Scientist: The target is a TIGR03067 domain-containing protein from Gemmata: MRIPLLTVLTTIALVLAPARGADETTEKELKRFQGEWKVVELTKDGETRKRDKLKDQAWSFKGDKLVPLDNKDDVATIKIDPSKKPAALDIIDKSGDRVESIYKFTGDDKLTICGQTDGKRPTEFAAKKGSGAMLFVLERVKK

The starting nanobody, numbered sequentially like the target, is: EVQLVESGGGVVQPGGSLRLSCVASRIISSINNMAWYRQTPGNQRDWLATIAFMSIKEYADSVKGRFTVSRDNAKNTVYLQMNSLRPEDTALYYCRDEENGYWGQGTLVTVSS

Colleague: Every structure and outcome here is a computational prediction, with no assay behind it.

Scientist: What does F53D do in the nanobody's CDR2?

Colleague: Predicted affinity is lower. Trading an aromatic ring for a small acid removes hydrophobic surface, but neither version settles into a reliable pose, so the cause is unclear.

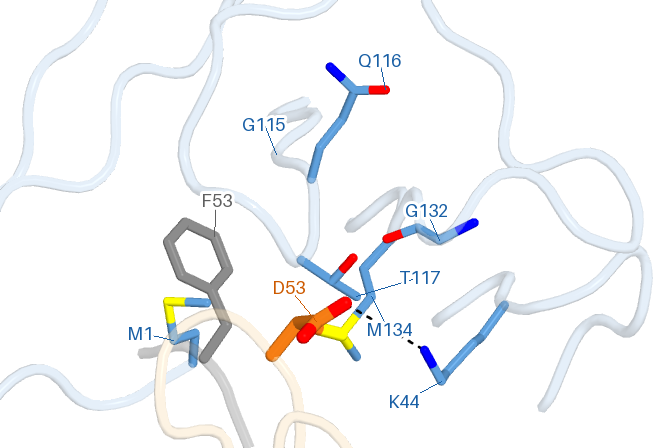
F53D near target Lys44, Thr117 and Met134, with the old side chain gray, the new one orange and target residues blue. The close-ups each come from a single predicted structure, whose polar contacts are dashed; the text goes by what most predictions agree on, which may be fewer bonds.

Scientist: And S30Y in CDR1 together with S55G in CDR2?

Colleague: The pair is predicted to destabilize the complex. One adds a bulky ring and the other loosens the backbone, but the pose stays uncertain and their effects cannot be separated.

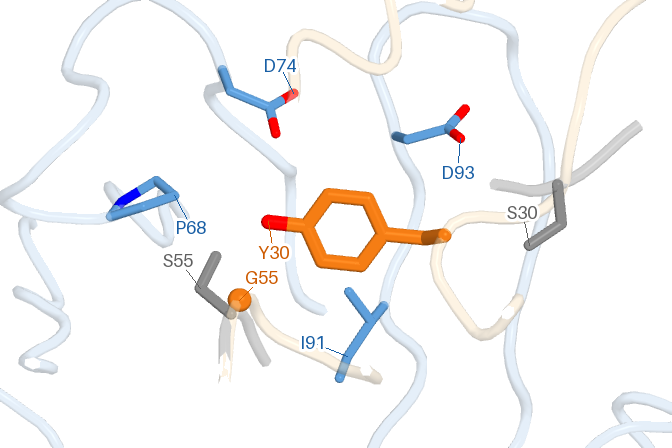
S30Y and S55G with target Pro68, Asp74, Ile91 and Asp93, the old binder overlaid on the new pose.

Scientist: How about S29L in CDR1 with K57Y in CDR2?

Colleague: Predicted affinity is essentially unchanged. Leu29 finds no consistent partner, while Tyr57 lies against target Gln57, Asp70 and Asn71, hydrogen-bonding to Asn71 and, through its backbone, to Gln57. Those contacts bring no evident gain, so the starting nanobody remains the running best.

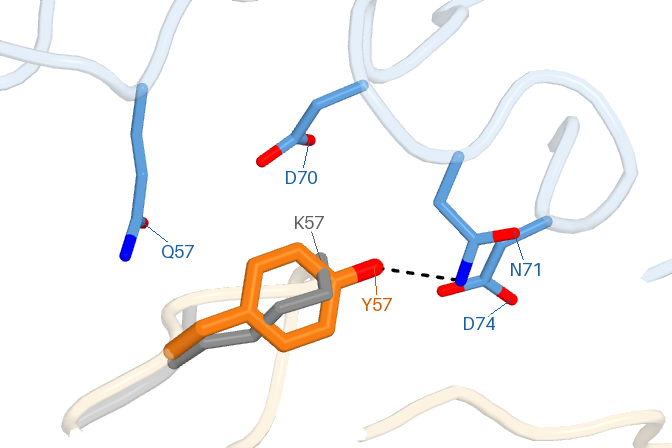
K57Y with target Gln57, Asp70, Asn71 and Asp74.

Scientist: What happens with M54K in CDR2?

Colleague: It is predicted to destabilize the complex. Lysine puts a charge where methionine is nonpolar, though without a trustworthy pose I cannot point to a lost contact.

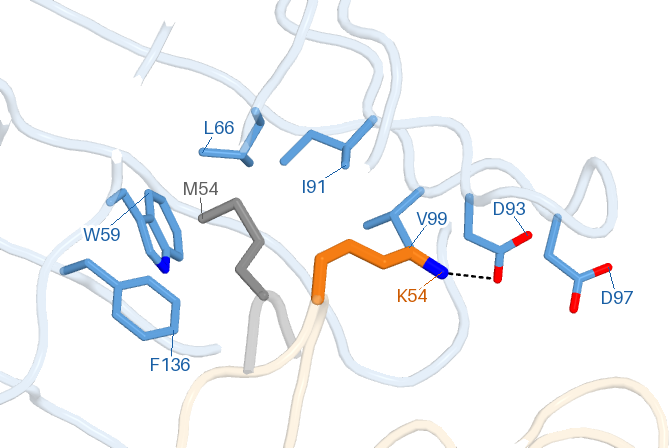
M54K with target Trp59, Leu66, Ile91 and Phe136.

Scientist: And F53N?

Colleague: Predicted affinity drops, and the pose remains unresolved. Neutral asparagine loses out as aspartate does, which suggests that losing the ring matters, whatever the charge.

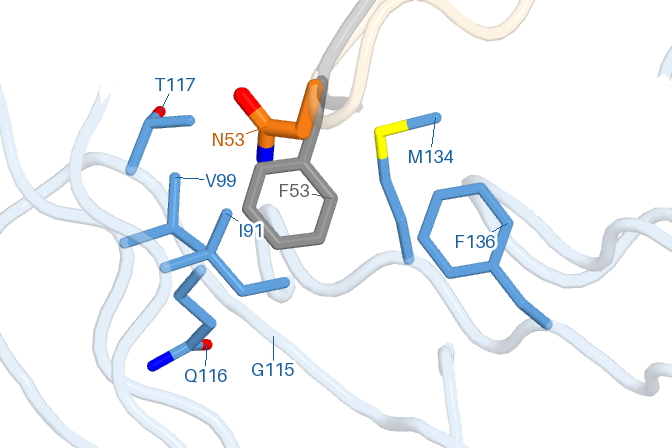
F53N with target Ile91, Val99, Met134 and Phe136.

Scientist: What about A52D, also in CDR2?

Colleague: This gives lower predicted affinity. A carboxylate is costly to bury, but the placement is too uncertain to say whether that happens here.

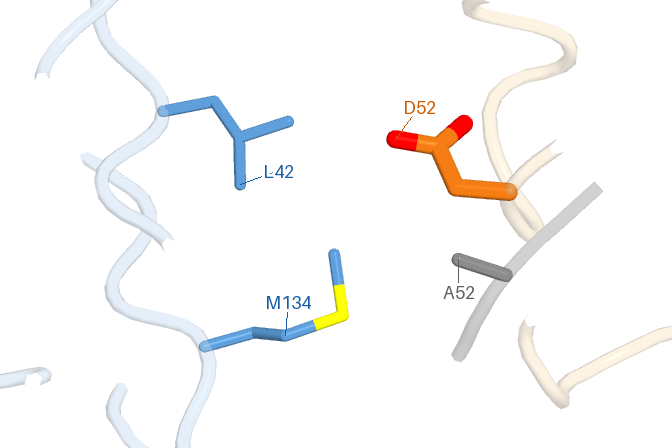
A52D with target Leu42 and Met134.

Scientist: What does I31F do in CDR1?

Colleague: It is predicted to stabilize the complex and becomes the running best. A defined pose emerges, with Phe31 resting against target Ile91, Ile92, Asp93, Asp97, Arg98 and Val99. The broad ring probably anchors the loop on these strands better than isoleucine can.

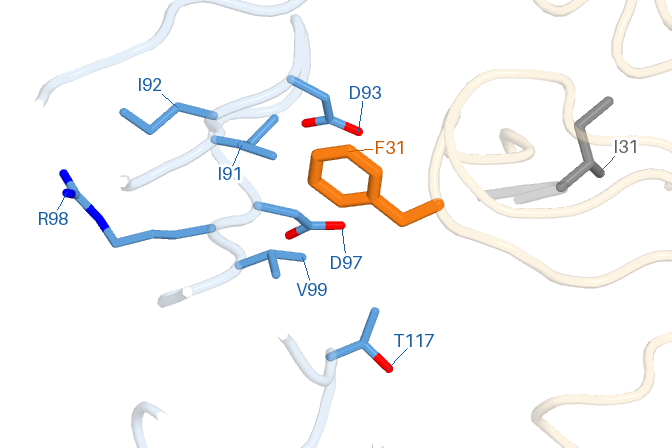
I31F with target Ile91, Ile92, Asp93, Asp97, Arg98 and Val99, the old binder overlaid on the new pose.

Scientist: Next, N33T in CDR1 with E99D in CDR3?

Colleague: Predicted affinity is higher, and both carry forward. Thr33 grazes target Lys44, whereas Asn33 has no regular partner. The shorter Asp99 gives up the faint contact of Glu99 with target Thr117. Such small shifts do not explain the gain or show which substitution supplies it.

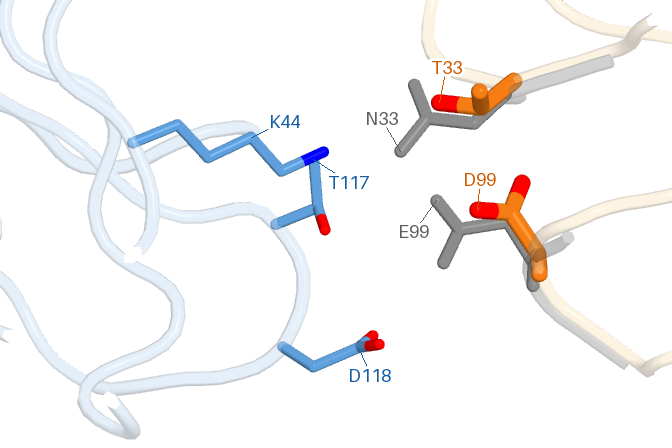
N33T and E99D with target Lys44, Thr117 and Asp118.

Scientist: How does F53K fare with I56N in CDR2?

Colleague: Predicted affinity is far lower. In the running best, Phe53 nestles among target Trp59, Ile91, Val99, Met134 and Phe136, and Ile56 meets Val39, Gln57, Trp59 and Phe136. With both replaced, the pose is no longer dependable. Charged and polar groups probably suit this hydrophobic patch poorly, though each one's share is unknown.

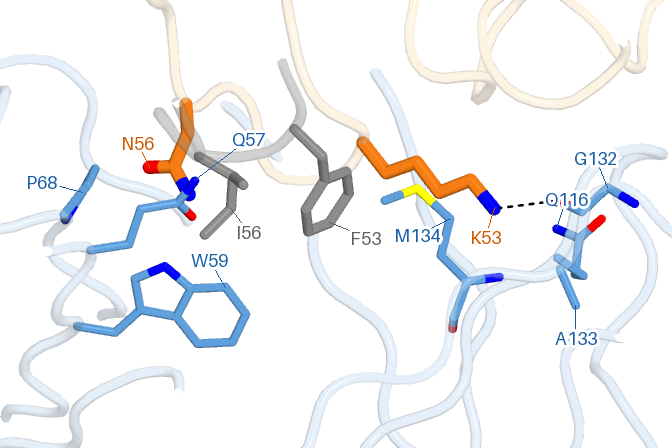
F53K and I56N with target Gln57, Trp59, Pro68 and Met134.

Scientist: And S55E?

Colleague: It is predicted to destabilize the complex. Ser55 touches target Pro68 and hydrogen-bonds to Asn71 and Asp74. Glutamate keeps the Asn71 bond but brings its charge near Asp70 and Asp74, likely causing repulsion. Target Asp74 also loses its contacts with the nanobody's Ser30 and Met54 and its salt bridge to framework Arg71.

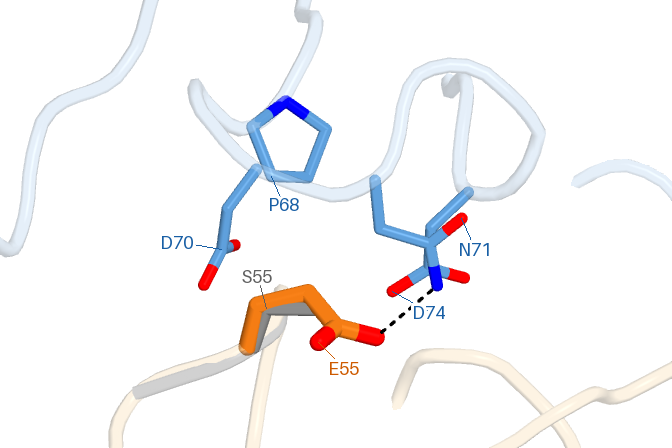
S55E with target Pro68, Asp70, Asn71 and Asp74.

Scientist: What comes of A52F?

Colleague: Predicted affinity rises, making this design the running best. Alanine makes no lasting contact, while phenylalanine reaches target Leu42, Lys44 and Arg49. The ring plausibly covers the leucine and the nonpolar stems of the basic residues, as aspartate could not. The nanobody's Thr33 also settles against Lys44, although Ser30 loses a hydrogen bond to target Asp74.

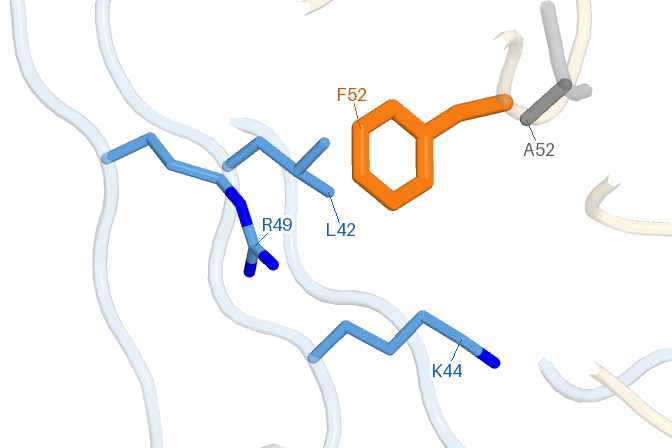
A52F with target Leu42, Lys44 and Arg49.

Scientist: And M54T?

Colleague: The substitution is predicted to destabilize the complex. Met54 spreads across target Trp59, Leu66, Pro68, Asp74 and Ala76. Threonine keeps the backbone hydrogen bond to Trp59 and adds another, but forfeits that packing, probably because it is too short. Neighboring Ser55 also loses its bonds to target Asn71 and Asp74.

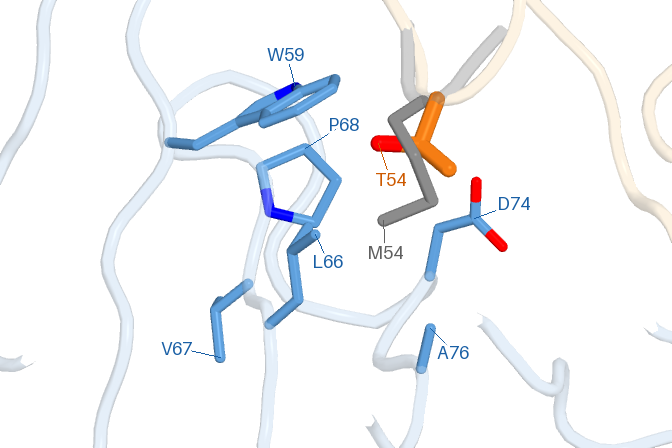
M54T with target Trp59, Leu66, Pro68, Asp74 and Ala76.

Scientist: What about F31M?

Colleague: Predicted affinity holds about level, so Phe31 stays. Methionine keeps target Val99 but leaves the Ile91 side of the site for Gly115, Gln116, Thr117 and Met134. The nanobody's Ser30 gains hydrogen bonds to target Asp97, while its Met54 and Asn73 lose contact with Asp74. The gains and losses appear to cancel.

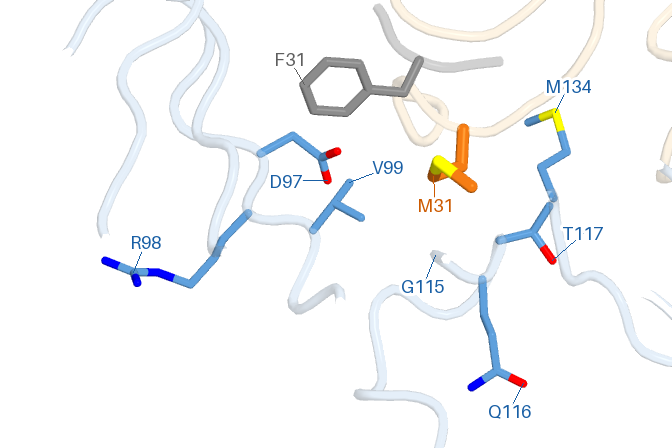
F31M with target Val99, Gly115, Gln116, Thr117 and Met134.

Scientist: And S30H?

Colleague: It is predicted to stabilize the complex and joins the running best. Serine hydrogen-bonds to target Asp93. Histidine keeps that link and adds Ser95, plus a backbone bond to Asp97, while the nanobody's Asn32 gains one to target Thr117. The longer polar side chain seems to span this loop better.

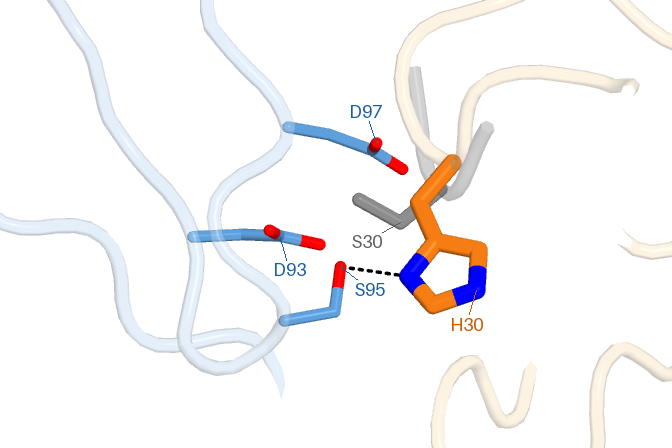
S30H with target Asp93, Ser95 and Asp97.

Scientist: How does M54I compare?

Colleague: Predicted affinity falls sharply. Isoleucine retains target Trp59, Leu66 and Pro68 but misses Ala76, and hydrogen bonds disappear from Ser55 to target Asp74 and from Asn32 to target Thr117. Like threonine, it branches near the backbone, so methionine's flexible reach may matter as well as its nonpolar character.

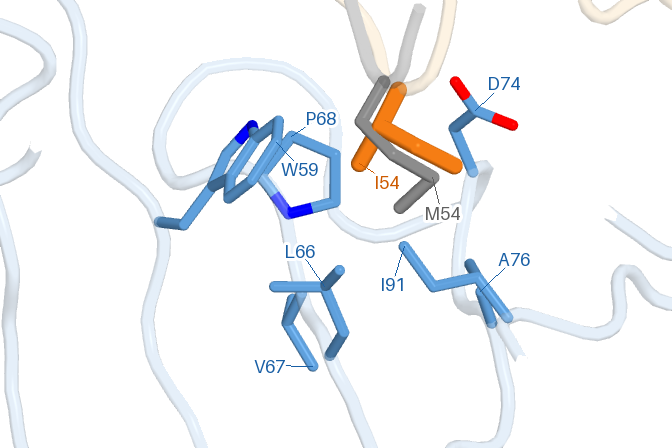
M54I with target Trp59, Leu66, Pro68 and Ala76.

Scientist: What does S55K do?

Colleague: It is predicted to destabilize the complex greatly. Lysine forms a salt bridge with target Asp74 but loses serine's hydrogen bonds and Pro68 contact. Despite some new packing elsewhere in CDR2, His30 loses its bond to target Asp97, and Phe31 leaves Ile91 and Ile92. Since glutamate also loses out, this spot probably needs a small side chain more than either charge.

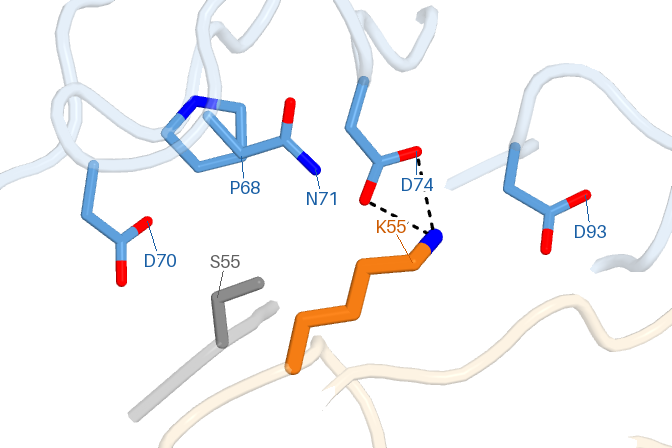
S55K with target Pro68, Asp70, Asn71 and Asp74.

Scientist: And T33V with D99T?

Colleague: Together they give much lower predicted affinity. In the running best, Thr33 leans on target Lys44 and Asp99 forms a salt bridge with it. Val33 instead meets target Thr117 and Met134, and Thr99 hydrogen-bonds to the Thr117 backbone. Phe52 also loses target Arg49, and Phe53 loses Trp59. Letting go of Lys44 may unsettle the interface, but neither substitution can be singled out.

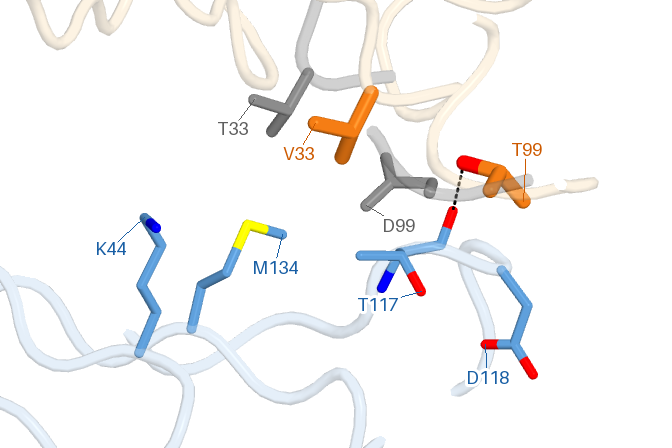
T33V and D99T with target Lys44, Thr117, Asp118 and Met134.

Scientist: Which design is best overall?

Colleague: The one carrying S30H, I31F, N33T, A52F and E99D, with a confidently modelled interface and far higher predicted affinity than the start: EVQLVESGGGVVQPGGSLRLSCVASRIISHFNTMAWYRQTPGNQRDWLATIFFMSIKEYADSVKGRFTVSRDNAKNTVYLQMNSLRPEDTALYYCRDEDNGYWGQGTLVTVSS

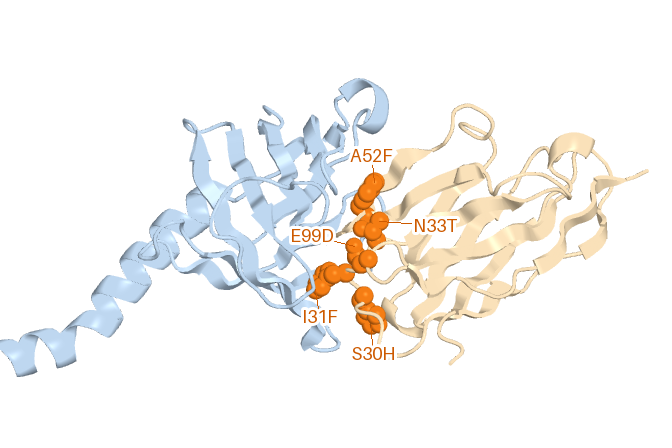
The final complex, with the target pale blue, the nanobody pale orange and side chains that differ from the start as orange spheres.

Scientist: So what does this target want from a binder?

Colleague: The predictions favor a hydrophobic center in CDR2. Phe53 and Ile56 cover the patch around target Trp59 and Phe136, unbranched Met54 reaches Leu66 and Ala76, and Phe52 covers Leu42. In CDR1, position 31 suits a large nonpolar residue against target Val99, with phenylalanine and methionine about equal.

Around that center they favor well-fitted polar groups: His30 at target Asp93 and Ser95, small Ser55 at Asn71 and Asp74, and Thr33 with Asp99 at Lys44, though those last two are only ever changed together. The nanobody's Lys57 and Glu58 add modelled salt bridges to target Asp70 and Arg49.

They disfavor an acid at 52, polar or charged residues at 53, lysine or short branched side chains at 54, and long charged ones at 55. A new hydrogen bond or salt bridge is no predicted advantage when it costs the surrounding fit.